User: The target is a DUF1801 domain-containing protein from Leeia, possibly a single domain of it: MITPPSAAVLDWLARWPEPCATLLLQLRVQLLDAQPLQERLNLGWQGLAFHHATAGYVCGLFPQRDGAVHLLFEHGVELHDPQQRLLGDGKRCRHLRFETTDDVAGDELLGWLAEAVAIGQARKRR

The starting binder is a nanobody: QVQLVESGGGLVQPGGSLRLSCAASGIILFILMDGWYRQAPGKQRELVARSFFGYRTKYADSVKGRFTISRDNDKSTVYLQMNSLKPEDTAVYYCNILFLPYNTSRLHRSWGQGTQVTVSS

The predicted pose of the binder on its target:
Amino acid sequence: MITPPSAAVLDWLARWPEPCATLLLQLRVQLLDAQPLQERLNLGWQGLAFHHATAGYVCGLFPQRDGAVHLLFEHGVELHDPQQRLLGDGKRCRHLRFETTDDVAGDELLGWLAEAVAIGQARKRR
Amino acid sequence: QVQLVESGGGLVQPGGSLRLSCAASGIILFILMDGWYRQAPGKQRELVARSFFGYRTKYADSVKGRFTISRDNDKSTVYLQMNSLKPEDTAVYYCNILFLPYNTSRLHRSWGQGTQVTVSS
């Protein structure tokens, strides 16, 4: 069941341009519909973090000053990405960049999200 | 599907009041943003009032102190209370909501068809 965002999340989103806030909310709906995640607002990072009960921190949504939204995967370097579509050059994280709600494609995103949950679960069992 | 039905417009003398309503005619899980816009003949549509569930309500400068946006979640209805109306408030008023319909994973944005407000002596 997808629940409404908390008052804190809505107040935070009101500080961003409406197209950016709308895009983030659409991505939030996609993530919560696909996996049993608990969202946690992180004002220090200016992002909405998503945790899984047995995987820990999985991913986060980060609005950008140019109006885009990044979906960051905590263990993004471990995701299967043979065409190198995931962005970033860090040692652990990778992200996707979304500029409009039209960019929200279902199949690839949902696949990487499921894989990210599985990676987190496997790391916790080790 | 969800349709928005606007009502409450009409002809009023300067200084009068009107209350616009925008009722959703479908099953909505929740409304995230609601707003009112207006368009006078020959002009661009402009923001009048907008809110995120009542947080960070924004009003156009020309209506501050005179207009109030509100919502009744039990009735899935958004309101615009317009007081101290002036001839320059004459326009077609449109509501707009961003919401999640029941049994879907995609947010929808809908516009009403508009309601005429005319302020003349």

Where is the site?

Expert: It spans the target's N-terminal loop, I2 to P5, helical surface between A7 and D33, and T101 and V104. All structures and outcomes here come from computation, not experiment. Nanobody numbering is sequential.

User: Tell me whether S105K with L107V affects binding.

Expert: It isn't predicted to. Both sit in CDR3, and the binder has no reliable placement with or without them. The starting sequence remains the working design.

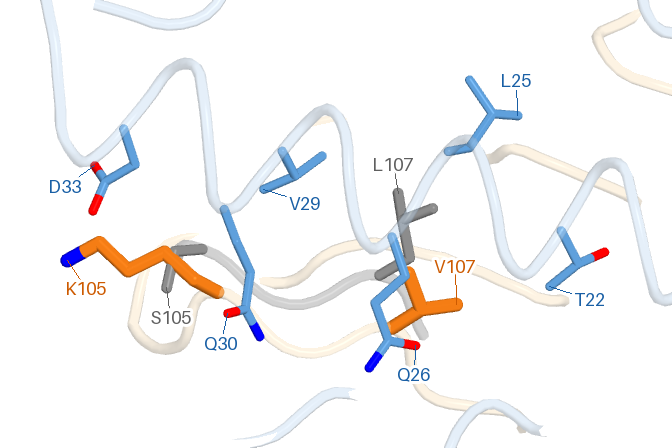
S105K and L107V appear with old side chains gray, new ones orange, and target residues, including Q26 and D33, blue. Each close-up shows one of several predicted models, with close polar atoms joined by dashes; some don't hold up in repeat predictions, and the text doesn't count them.

User: What happens to binding in the L100P, S105D mutant?

Expert: It is predicted to go down. Neither version docks convincingly, so contacts cannot explain this CDR3 pair.

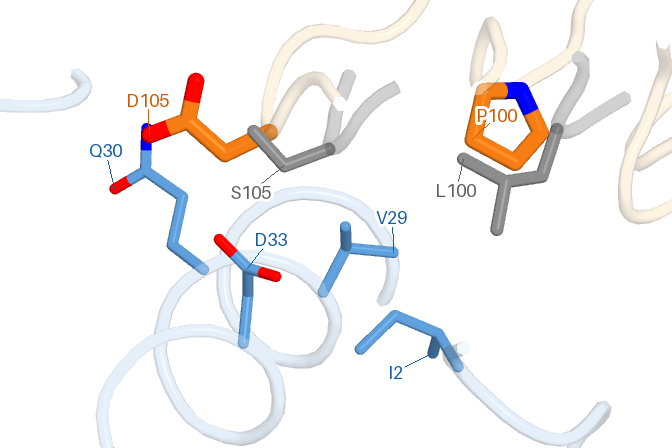
L100P and S105D are shown with target I2, V29, Q30 and D33.

User: Hypothetically, would F30Y with L107G make binding worse or better?

Expert: Worse, by prediction. CDR1 gains a hydroxyl and CDR3 loses a side chain, but the placement stays too uncertain to interpret.

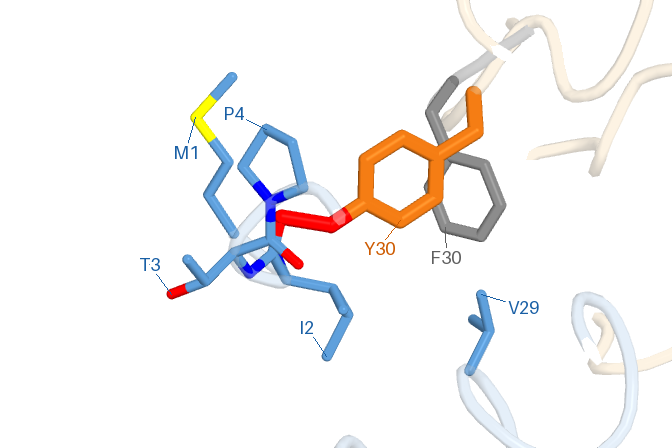
F30Y is shown by target I2, T3 and P4, with the old binder overlaid on the new pose.

User: Which direction does binding move with L98V and L107Y?

Expert: Downward, as modelled. These CDR3 mutations also leave the docking unresolved, and the working design is unchanged.

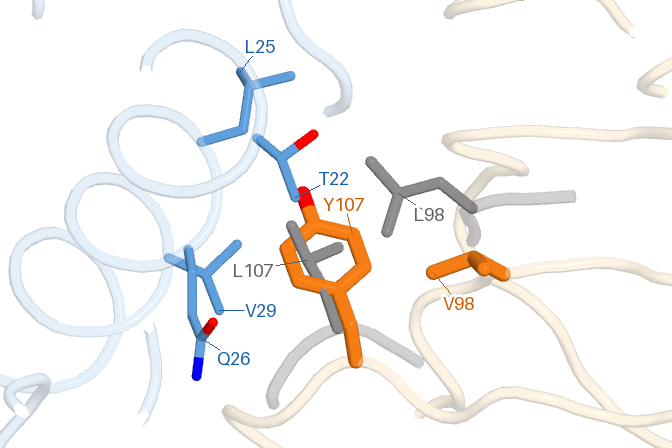
L98V and L107Y appear with target T22, L25, Q26 and V29.

User: Tell me whether Y55T with Y102F affects binding.

Expert: It seems to: predicted binding improves, and both carry forward. A credible pose emerges, with T55 in CDR2 grazing target A7 and D11, while F102 in CDR3 makes no lasting contact. A smaller residue may fit better at 55, but neither mutation is tested alone.

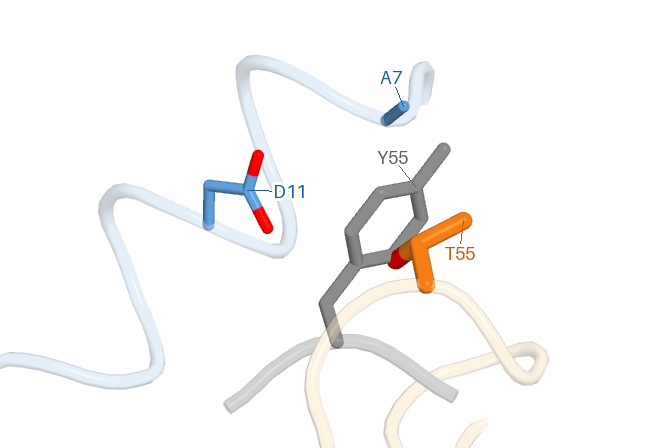
Y55T is shown with target A7 and D11.

User: What happens with F30L and R56K?

Expert: Predicted binding falls sharply, and the pose becomes uncertain. In the working design, CDR1's F30 rests against target I2, T3 and P4. CDR2's R56 lies against target D11 and A14, forming a salt bridge with D11 despite the target's positive R15 nearby. Leucine may cover the loop poorly, or lysine may not reproduce arginine's geometry.

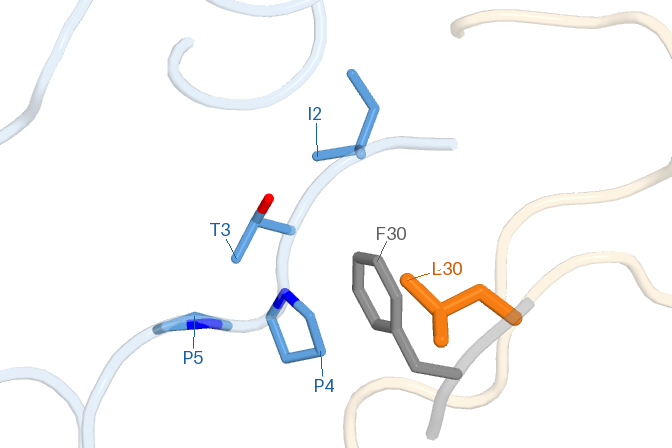
F30L appears with target I2 through P5.

User: Would F53G with S105K make binding worse or better?

Expert: Much better, by prediction, and both join the working design. CDR2's F53 lies against target P5 and L10, whereas glycine only brushes L10. K105 keeps serine's backbone hydrogen bond to target Q26, adds one to Q30, and forms a salt bridge with D33. Binder T55 and R56 now hydrogen-bond to target D11, though R56's salt bridge goes. Charge pairing and a less crowded CDR2 may both help. The earlier S105K mutant shows no gain, so context probably matters.

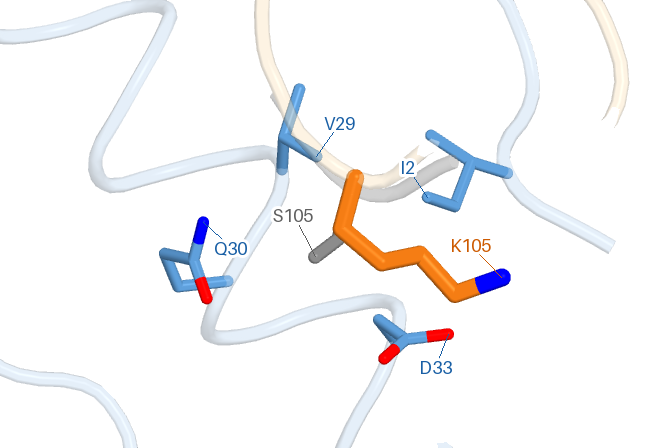
S105K is shown with target V29, Q30 and D33.

User: Which way does binding move with L32Q and L100F?

Expert: Steeply downward in the prediction, with no dependable pose left. Before mutation, CDR1's L32 meets target P5 and L25, and CDR3's L100 meets target I2 and V29. Glutamine may be too polar for its hydrophobic patch, or phenylalanine the wrong shape for the other.

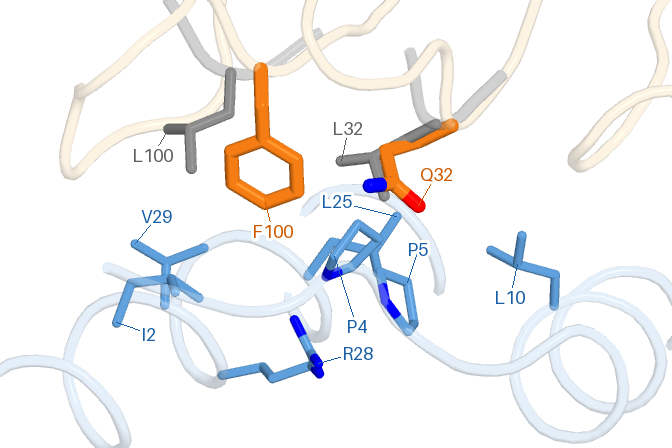
L32Q and L100F appear with target I2, P5, L25 and V29.

User: Tell me whether F52L with L107Y affects binding.

Expert: It seems to: modelled binding weakens greatly, and the docking becomes unreliable. In the working design, CDR2's F52 touches target A14, while L107 nestles against target L25, Q26 and V29, with a backbone hydrogen bond to Q26. Tyrosine may be too bulky there, though F52L could also be responsible.

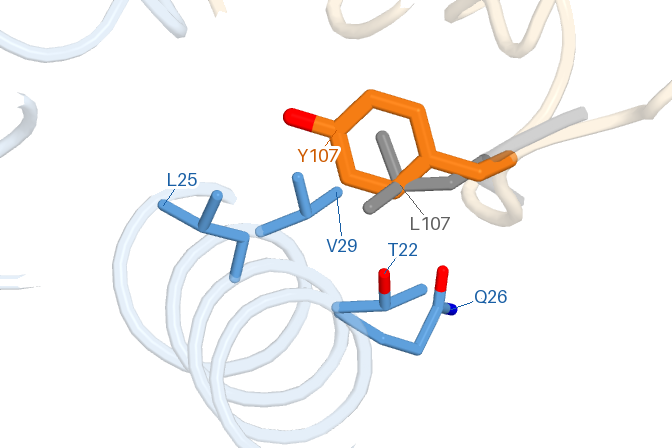
L107Y is shown with target L25, Q26 and V29.

User: What happens when F52L comes with R106D?

Expert: Binding is expected to drop a long way. L52 reaches target L10 and L13 as well as A14. In CDR3, however, R106's contact with target Q26 and hydrogen bond to the T101 backbone give way to an aspartate skimming V29 and Q30. The pose shifts, costing binder F30, F32's precursor L32, and T55 some contacts. Reversing the charge plausibly contributes, but both F52L mutants fare badly.

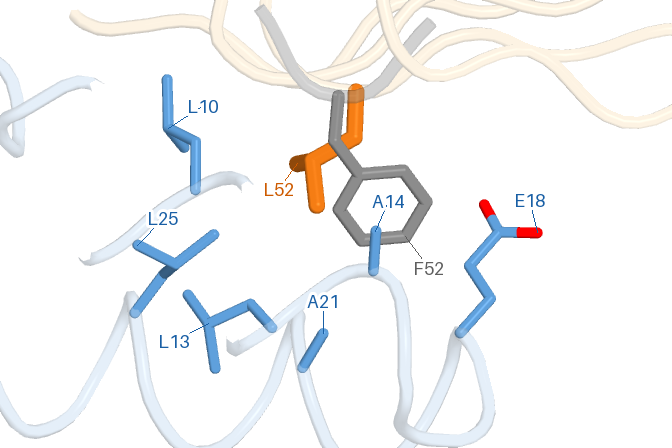
F52L appears with target L10, L13 and A14.

User: Hypothetically, would L32F with M33R make binding worse or better?

Expert: Far better, as computed, and both CDR1 mutations carry forward. F32 covers target P5 and L25 as leucine does. M33 rests on target E18 and A21, while arginine gives up A21 and forms a salt bridge with E18. Binder R106 also gains a hydrogen bond to the target's V104 backbone. The new charge pair and a larger hydrophobic surface may share the credit.

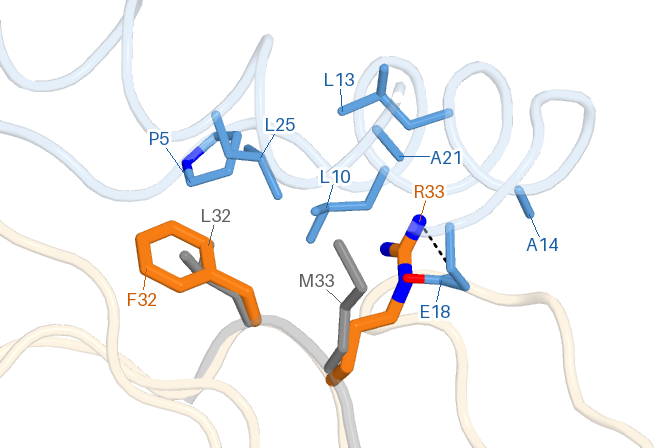
L32F and M33R are shown with target P5, E18, A21 and L25.

User: Which direction does binding move with F30Y and R106K?

Expert: Downward, by prediction. Y30 keeps the contacts with target I2, T3 and P4 and adds a hydrogen bond to the I2 backbone. K106 loses arginine's bonds to the target backbone at T101 and V104 and merely grazes Q26, which probably outweighs that addition.

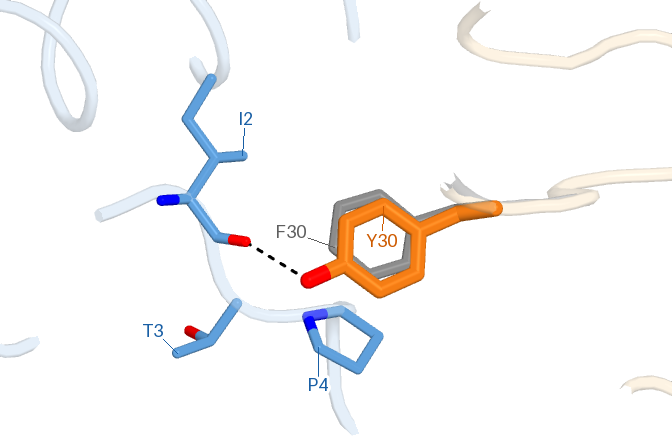
F30Y appears with target I2, T3 and P4.

User: Tell me whether L29F with R106K affects binding.

Expert: It seems to: predicted binding weakens. CDR1's position 29 goes from no stable contact to brushing target I2 and P4, and K106 again lacks arginine's hydrogen bonds. Binder F30 leaves target I2 and T3, while binder F32 trades target P5 for L10, L13 and A21. Either the lost bonds or this rearrangement could account for it.

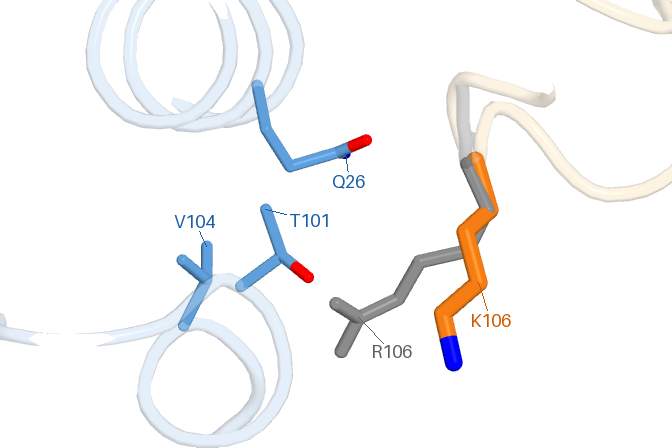
R106K is shown with target Q26, T101 and V104.

User: What happens in the L100I, R106K mutant?

Expert: Modelled binding goes far down. I100 keeps target V29 but loses I2, and K106 again lets go of target T101 and V104. Binder L98 also slips off target T22. The fall exceeds those of the other R106K mutants, suggesting that leucine's shape matters at 100.

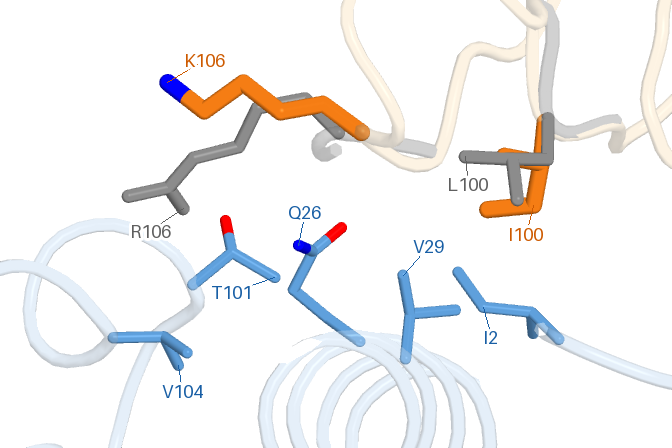
L100I and R106K appear with target I2, V29, T101 and V104.

User: Would D34V with L107V make binding worse or better?

Expert: Neither, as predicted, so the working design stands. CDR1's position 34 has no persistent target contact either way, and V107 preserves leucine's contacts with target L25 and Q26, including the backbone bond. Hydrogen bonds from binder K105 to target Q30 and binder R106 to target V104 vanish without evident cost.

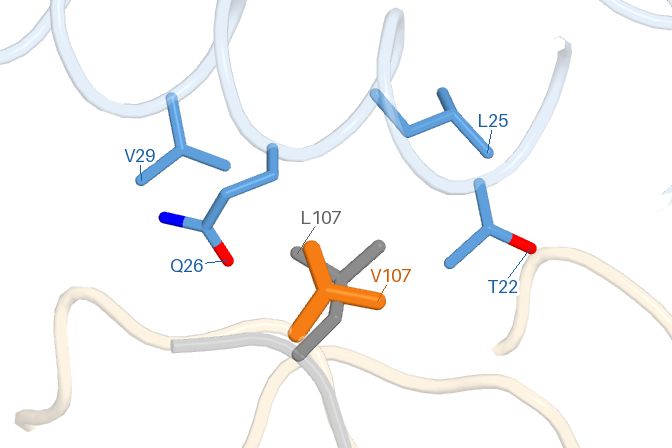
L107V is shown with target T22, L25, Q26 and V29.

User: Which way does binding move with L107V and R109T?

Expert: Sharply downward, in the prediction. V107 again keeps its contacts, but CDR3's R109 has a salt bridge to target E18 that threonine cannot make. Since the previous mutant tolerates L107V, losing that bridge is the likelier cause.

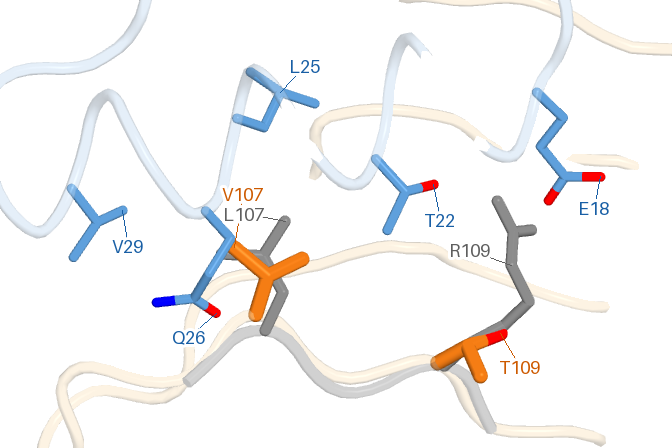
L107V and R109T appear with target E18, L25 and Q26.

User: Tell me whether R56N with L98G affects binding.

Expert: It seems to: computed binding weakens. N56 touches target A14 instead of holding D11 through packing and a backbone hydrogen bond, and G98 loses leucine's contact with target T22. Binder F30 also slides from target I2 and T3 toward P5. Either shortened side chain could be responsible.

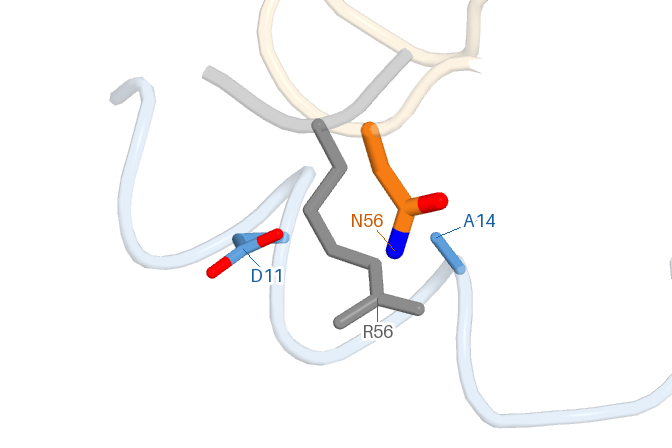
R56N is shown with target D11 and A14.

User: Which design is best overall?

Expert: The working design carrying L32F, M33R, F53G, Y55T, Y102F and S105K. It has a confidently modelled interface and is predicted to bind far better than the start.

Its sequence is: QVQLVESGGGLVQPGGSLRLSCAASGIILFIFRDGWYRQAPGKQRELVARSFGGTRTKYADSVKGRFTISRDNDKSTVYLQMNSLKPEDTAVYYCNILFLPFNTKRLHRSWGQGTQVTVSS

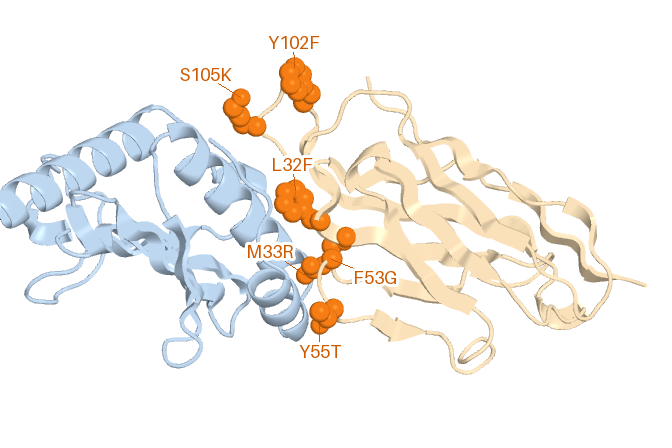
The whole complex shows the target in pale blue, the binder in pale orange, and side chains changed from the start as orange spheres.

User: What does this target want from a binder?

Expert: The predictions favor hydrophobic packing combined with positive side chains facing acidic ones. Binder F30 covers target I2 to P4, F32 covers P5 and L25, and L100 spans I2 and V29. Binder F52 and L98 meet target A14 and T22, while leucine or valine at 107 suits target L25 and Q26.

For polar contacts, they favor binder arginines at 33 and 109 facing target E18, lysine at 105 facing D33, and arginine at 106 reaching the target backbone around T101. Binder T55 and R56 hold target D11, with glycine nearby at 53.

They disfavor replacing the binder's arginines at 106 or 109, putting a polar residue at 32, reshaping F30, F52 or L100, shrinking R56 or L98, and placing tyrosine or glycine at 107. Because every mutant changes two residues, each single-position preference remains an inference.